The target was a bacterial universal stress protein, or possibly one domain of it. Its site comprised a strand near the C-terminus, the neighbouring loops and one face of a helix.

Target sequence: MFKHILVPVDGSPTSMLAVNKAIGLAKAFGSAVTALYVLDPYPFTGVGADFAYGQAQYLSAATAEANAALEAVRQAMHEAQIEAQVLIGEGHAVHEGVVQAIEKTGADLVVMGSHGRRGLEKLMLGSVAQRVLSAVHIPVLVVRQ

Starting minibinder, 89 residues: DPDLRIRPGEVPNESLFFPPEDGDPAKIVEVLIYIPLDPGGVPYARLLIINRRYITDDVYAAALAVARVFAENDGRELDAKRVRVVDVN

Backbone model:
Amino acid sequence: MFKHILVPVDGSPTSMLAVNKAIGLAKAFGSAVTALYVLDPYPFTGVGADFAYGQAQYLSAATAEANAALEAVRQAMHEAQIEAQVLIGEGHAVHEGVVQAIEKTGADLVVMGSHGRRGLEKLMLGSVAQRVLSAVHIPVLVVRQ
Amino acid sequence: DPDLRIRPGEVPNESLFFPPEDGDPAKIVEVLIYIPLDPGGVPYARLLIINRRYITDDVYAAALAVARVFAENDGRELDAKRVRVVDVN
């Protein structure tokens, strides 16, 4: 039985499909859910006052985007009456933030979206999902559409 | 055997992956869960398992637990005798 489900989200409709699937599983298993938004805190290279100003403006905008995406998810999880939280994680790539969040939360299942494909091409795995699968040692449910 | 074929409209939207502790991508087990109706209206599951030789009892139990949740969304209890395992190389 899964005790804690981690759901990476990016504000897309595909990530909301993953959230809804995770909610259904959490109700059945009695699981807690953490929705995770991964942002890159240091996308720039360089030094100086202009770089520092650009970095501060970037972080302000990135944090606002993360909070907006997570607010929709928070409302869905609250309406479902499951034990849930949201988390802003940091990483240069999504899989780095996922690994850190698993360590922090003790998650035992990842539920994540992938871009939809049709026919037998659905068996192909997106690049983010491939990186997560290579980086984690817990089950991963990939949701497509 | 029609139970061993994957029809294009039957490829499910979800895949459950079990990565190995050693991180070897060649050892990842993938389970696809099909729950079609049979003529009697009793659901059954077809577990398409990729890399089945790396499956463990715990992996199989987890896959079955997820299959039961998917079946319950249709208002049906999954009968364990109606679970079919289909290998892909």

The binder's first strand paired with target residues V140 to R144, while its first helix lay against target K21, L25, A28 and F29. All structures and binding effects described here were predicted by computation, and none was measured.

The first mutant combined G40D and I55M, at binder loop positions with no steady target contact. It was predicted to be a better binder and became the current lead. Neither new side chain engaged the target, although binder E14 gained packing against target L141. Any benefit was presumably indirect.

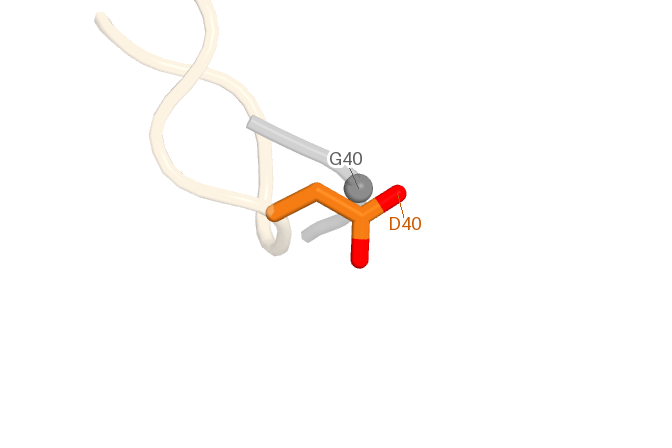
G40D, with the old binder overlaid on the new pose and no target residue near enough to draw; close-ups show old side chains in gray, new ones in orange and target residues in blue. Dashes in these pictures mark polar contacts in a single prediction; the discussion ignores those that don't recur across predictions.

S15T altered a strand residue hydrogen-bonded to target V142 and R144; in the helix, A65L and V69T replaced residues touching target F29 and, for V69, also L25 and A28. In the model, the set seemed to diminish affinity. T15 kept only the backbone bond to V142, L65 still met F29, and T69 lost F29. A hydroxyl may have suited this nonpolar patch poorly, though no replacement was isolated.

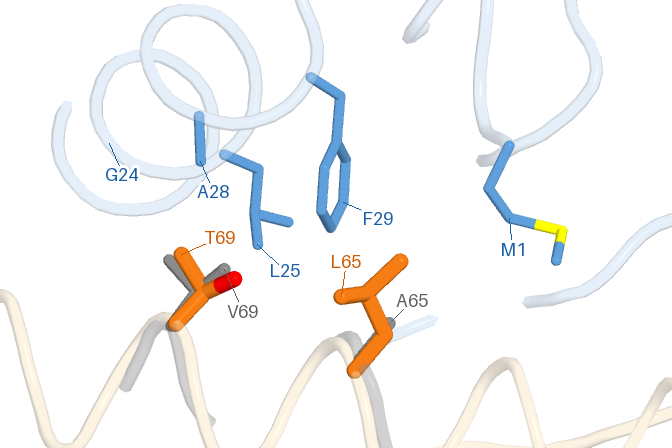
V69T and A65L beside target M1, L25, A28 and F29.

L16Q replaced a strand leucine resting on target L141, and N73R a helix residue that grazed target G24. The predicted effect on binding was strongly detrimental. No reliable pose emerged; a polar amide would plausibly be a poor partner for L141.

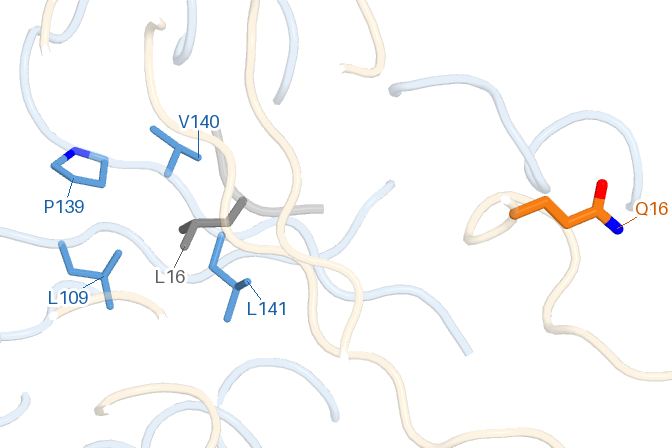
L16Q near target L109, P139 and L141, with the mutant overlaid on the earlier pose.

The next mutant carried L16K, E21K, A62H and F70M. Binder L16 had contacted target L141, and F70 target K21, L25 and L141, whereas E21 only brushed target H137, and A62 target M1 and F2. This variant was dropped, being predicted to bind far worse. It could not be placed with confidence, and a charge beside L141 was one possible cause.

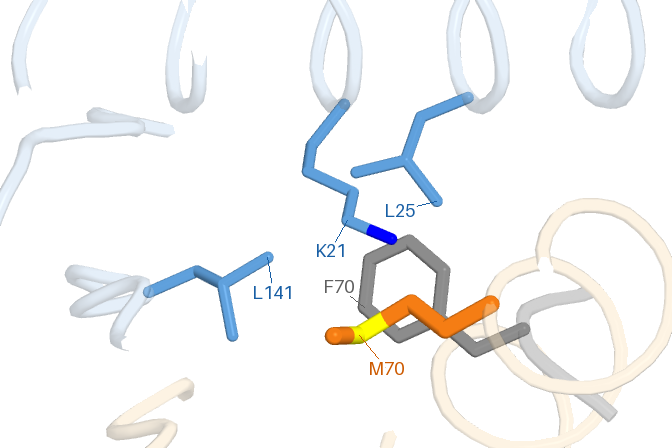
F70M with target K21, L25 and L141.

P12R and P19D replaced loop prolines lying on target L123 and R144, and on V136 and I138, respectively; L16F and F70Y changed residues that shared target L141. The model indicated severely impaired binding. The pose shifted, R12 and D19 held no steady contact, and F16 and Y70 hardly reached the target. Binder N13 and S15 also lost hydrogen bonds to target R144, suggesting that the strand had been unseated.

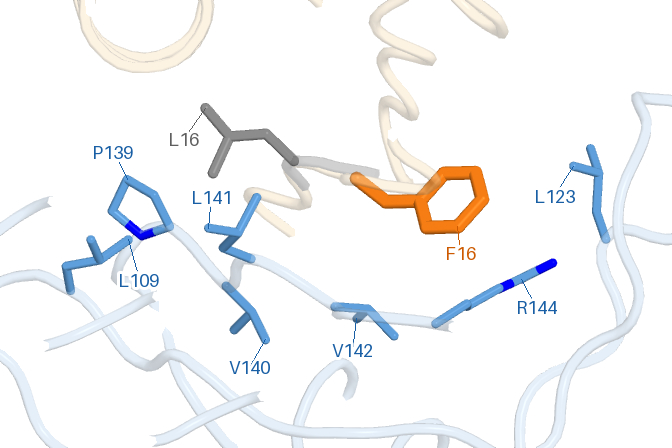
L16F among target L109, P139, V140 and L141.

F17M, P19V, A62Y and V69L came next. Binder F17 had lain against target L125, L133 and V142, with a backbone bond to V140; P19 had met target V136 and I138, A62 grazed M1 and F2, and V69 covered L25, A28 and F29. It seemed that these left predicted affinity much lower. M17 kept the same partners, V19 switched to target L133, Y62 pressed on M1 and F2, and L69 lost F29. Bulkier helix residues may have spoiled the fit, but the contacts did not clearly explain so large a loss.

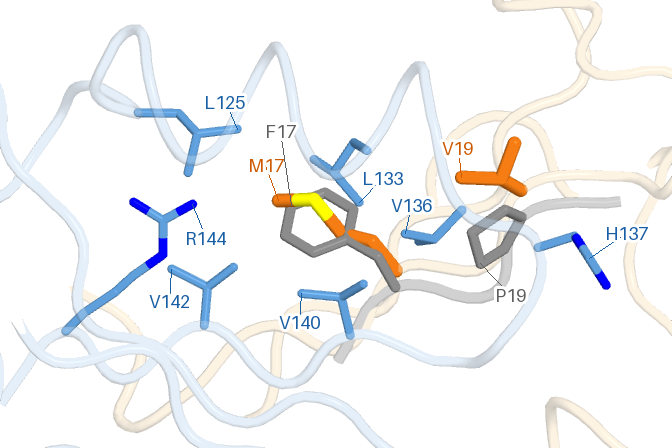
F17M and P19V near target L125, L133, V136 and V142.

V11E changed a loop residue touching target K122 and L123, and F70L the helix residue on target K21, L25 and L141; K27R and R68Q involved no steady contacts. The result was a better predicted binder, and all four were carried into the current lead. E11 formed a salt bridge with target K122 and a backbone hydrogen bond to Q145, while L70 kept the phenylalanine's partners. Charge pairing may have helped, but its share could not be separated.

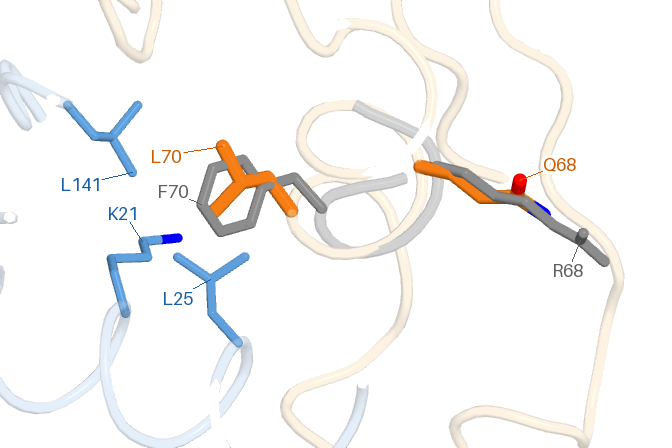
F70L and R68Q, with target K21, L25 and L141.

F17P and V69A replaced the residues on the target's L125 and F29 patches, respectively, alongside R27K and L78Y at positions without steady contact. Together they seemed to diminish computed affinity greatly. The binder adopted a different pose, in which P17 had no steady contact and A69 only skimmed the target helix. Proline lacks both the aromatic ring and the backbone NH used in strand pairing, making F17P the likeliest cause.

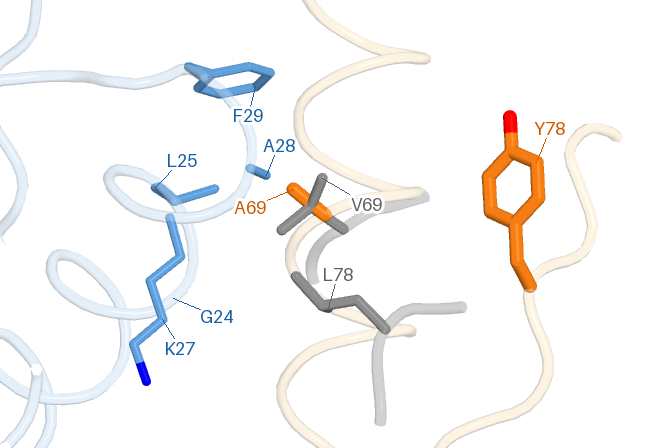
V69A and L78Y, with target G24, L25, A28 and F29.

N13D altered a strand residue whose backbone paired with target R144 and Q145; F17H and L70R replaced residues on target L125, L133 and V142, and on K21, L25 and L141, respectively. Their modelled effect on binding was highly detrimental. No dependable pose was obtained, perhaps because polar groups now faced both hydrophobic patches.

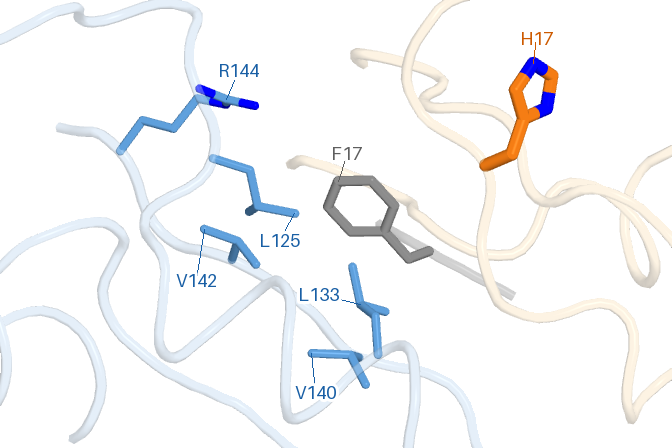
F17H near target L125, L133 and V142, with the mutant overlaid on the earlier pose.

V42I and P43L in the binder's third strand and D79K in a loop replaced residues with no steady target contact. This variant was predicted to bind better and was kept as the current lead. The new residues stayed off the interface, and binder L70 lost its contact with target K21. The contacts did not account for the gain, though removing a proline might have regularized the strand.

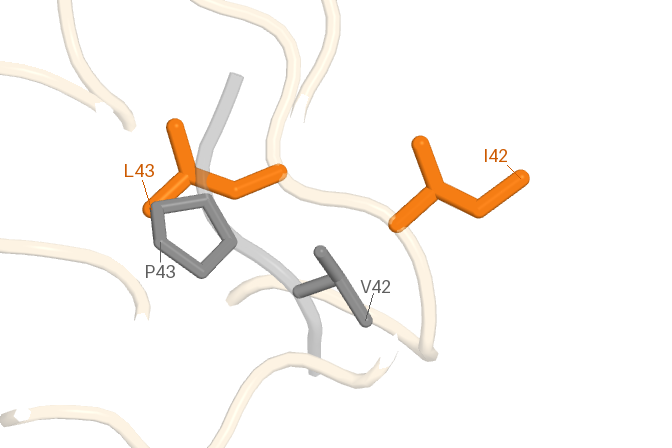
V42I and P43L, with no target residue near enough to draw.

F18M replaced the strand ring lying on target P139, and A62F the alanine just reaching target M1 and F2. The model reported greatly impaired binding. It found no convincing pose. Loss of ring stacking on proline, crowding at position 62, or both could have been responsible.

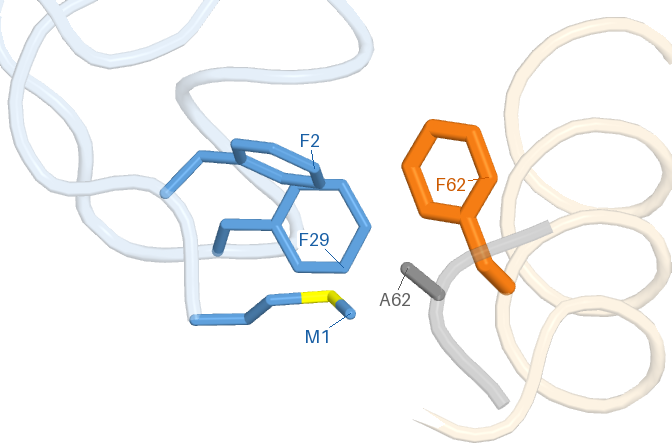
A62F beside target M1, F2 and F29.

S15R changed the serine bonded to target V142 and R144, and E21N a loop residue brushing target H137. It appeared that the pair left predicted affinity about where it was, and the current lead stood. R15 kept the backbone bond to V142 and lay along target L123 and L125, while N21 still grazed H137. This packing may have offset the lost R144 bond and the contacts shed by binder residues 11 to 13.

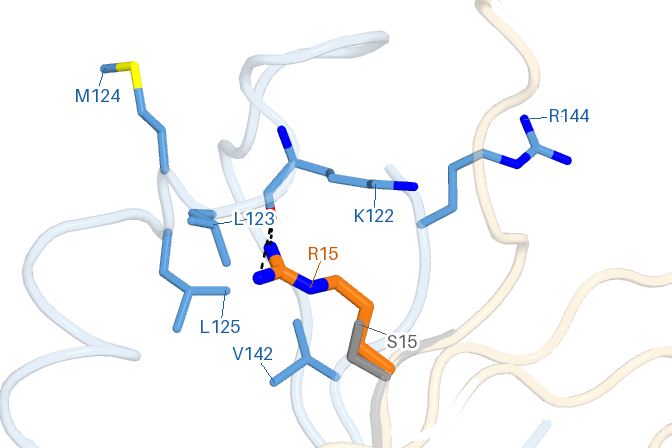
S15R among target L123, L125, V142 and R144.

A62I, V66L and L70H all lay in the helix, where A62 had grazed target M1 and F2, V66 had met F2 and F29, and L70 had met L25 and L141. They gave a far worse predicted binder. I62 took over F2 and F29, L66 moved to L25 and L141, and H70 hydrogen-bonded to target K21. Binder V69 lost L25 and A28, suggesting that added bulk had displaced the helix.

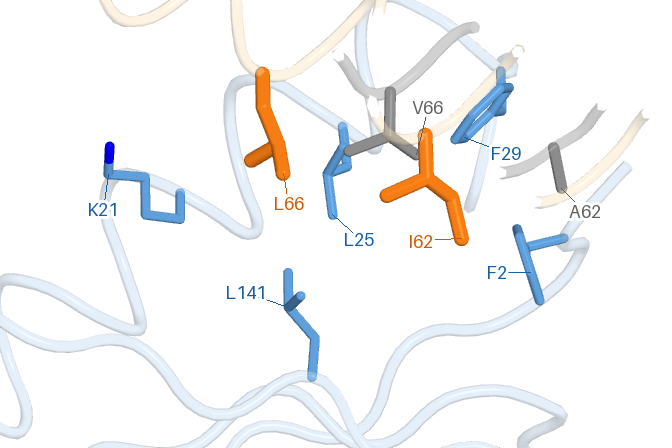
V66L and A62I near target F2, L25, F29 and L141, with the old binder overlaid on the new pose.

E11Q replaced the glutamate touching target L123 and salt-bridged to K122, E21K the residue grazing target H137, and L70I the leucine on target L25 and L141. These seemed to leave modelled affinity essentially intact and were not adopted. Q11 touched L123 and made a backbone bond to target Q145, the new lysine still skimmed H137, and I70 retained only L141. The salt bridge thus appeared dispensable.

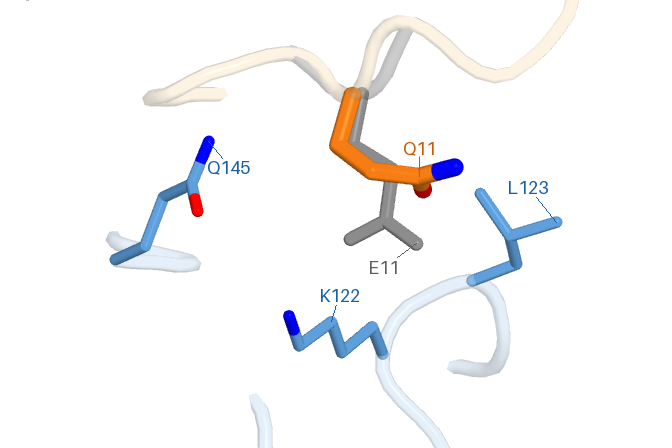
E11Q with target K122, L123 and Q145.

P20E and E21Y changed loop residues in slight contact with target H137, and A65V a helix residue against target M1 and F29. The computed effect on binding was markedly detrimental. Both loop positions lost contact, V65 kept its partners, and binder N13 and S15 lost hydrogen bonds to target Q145 and R144. Because position 21 had tolerated other changes, a looser loop without P20 or crowding at 65 seemed the likelier explanation.

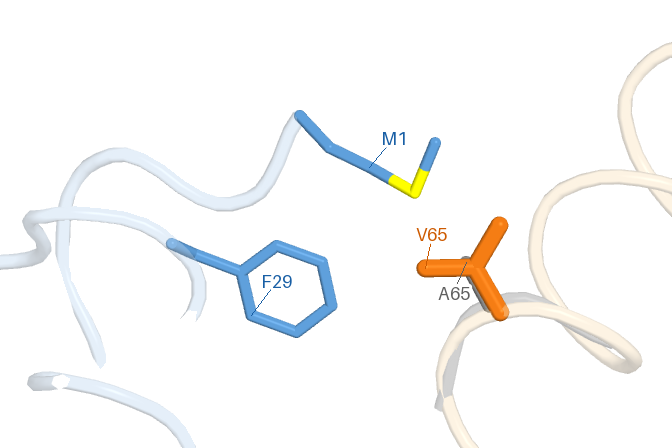
A65V against target M1 and F29.

E11Q and L70I were tried again with E14Y and V69A. Binder E11 and E14 had formed salt bridges with target K122 and K21, respectively, and E14 also touched L141 and V143; V69 and L70 had shared target L25. The variant showed no real predicted gain or loss and was set aside. Q11 still touched K122, Y14 kept its packing and hydrogen-bonded to K21, A69 retained only F29, and I70 only L141. New bonds from binder N73 to target G24 and binder E77 to target K21 may have compensated. Tolerance of V69A here further implicated F17P in the earlier loss.

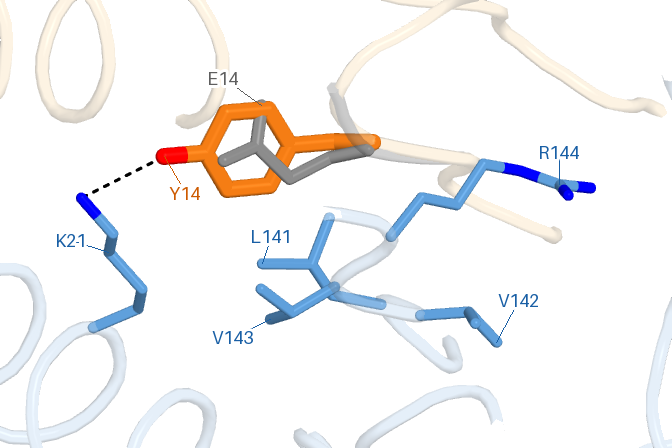
E14Y beside target K21, L141 and V143.

F18Y and P19N replaced the residues resting on target P139 and I138. The model predicted severely impaired binding. No trustworthy pose resulted, possibly because added polarity and a freer backbone unsettled this end of the strand.

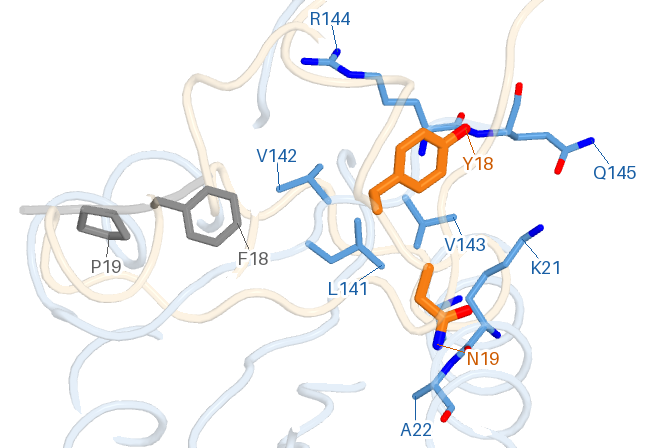
P19N and F18Y overlaid on the earlier pose, with target K21, L141, V142 and V143 among the residues drawn.

The best design overall carried V11E, K27R, G40D, V42I, P43L, I55M, R68Q, F70L and D79K. It was predicted to bind far better than the starting design, through a confidently modelled interface.

Final sequence: DPDLRIRPGEEPNESLFFPPEDGDPARIVEVLIYIPLDPDGILYARLLIINRRYMTDDVYAAALAVAQVLAENDGRELKAKRVRVVDVN

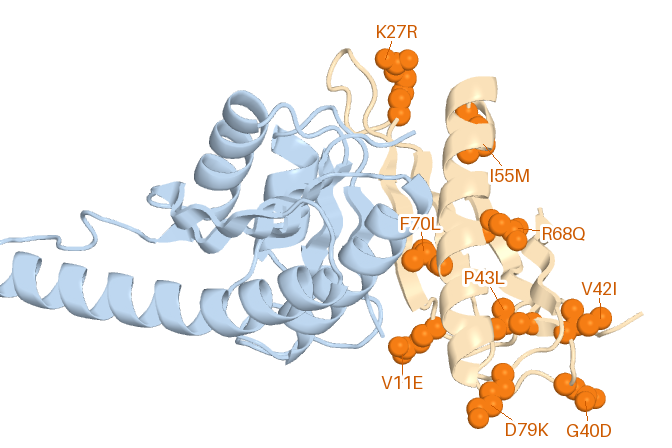
The final complex, with the target in pale blue, the binder in pale orange and side chains that differ from the start as orange spheres.

The predictions favored a binder strand paired with target V140 to Q145 through the backbones of residues 13, 15 and 17. Its preferred side chains were leucine at 16 for target L141, phenylalanine at 17 for L125, L133 and V142, and phenylalanine at 18 for P139, followed by prolines at 19 and 20. Positions 11, 14, 15 and 21 were more permissive, although the best design placed acids opposite the target's basic residues: E11 at K122, E14 and D74 at K21, and E30 at R144.

On the helix, the predictions favored compact nonpolar residues facing target M1, F2, L25, A28, F29 and L141: alanine at 62 and 65, valine at 66, valine or alanine at 69, and leucine or isoleucine at 70. They disfavored mutants with polar groups on these hydrophobic patches, proline within the paired strand, or extra bulk at 62, 65 and 66, while changes away from the interface could help. Because replacements were always tested in groups, these preferences remained inferences.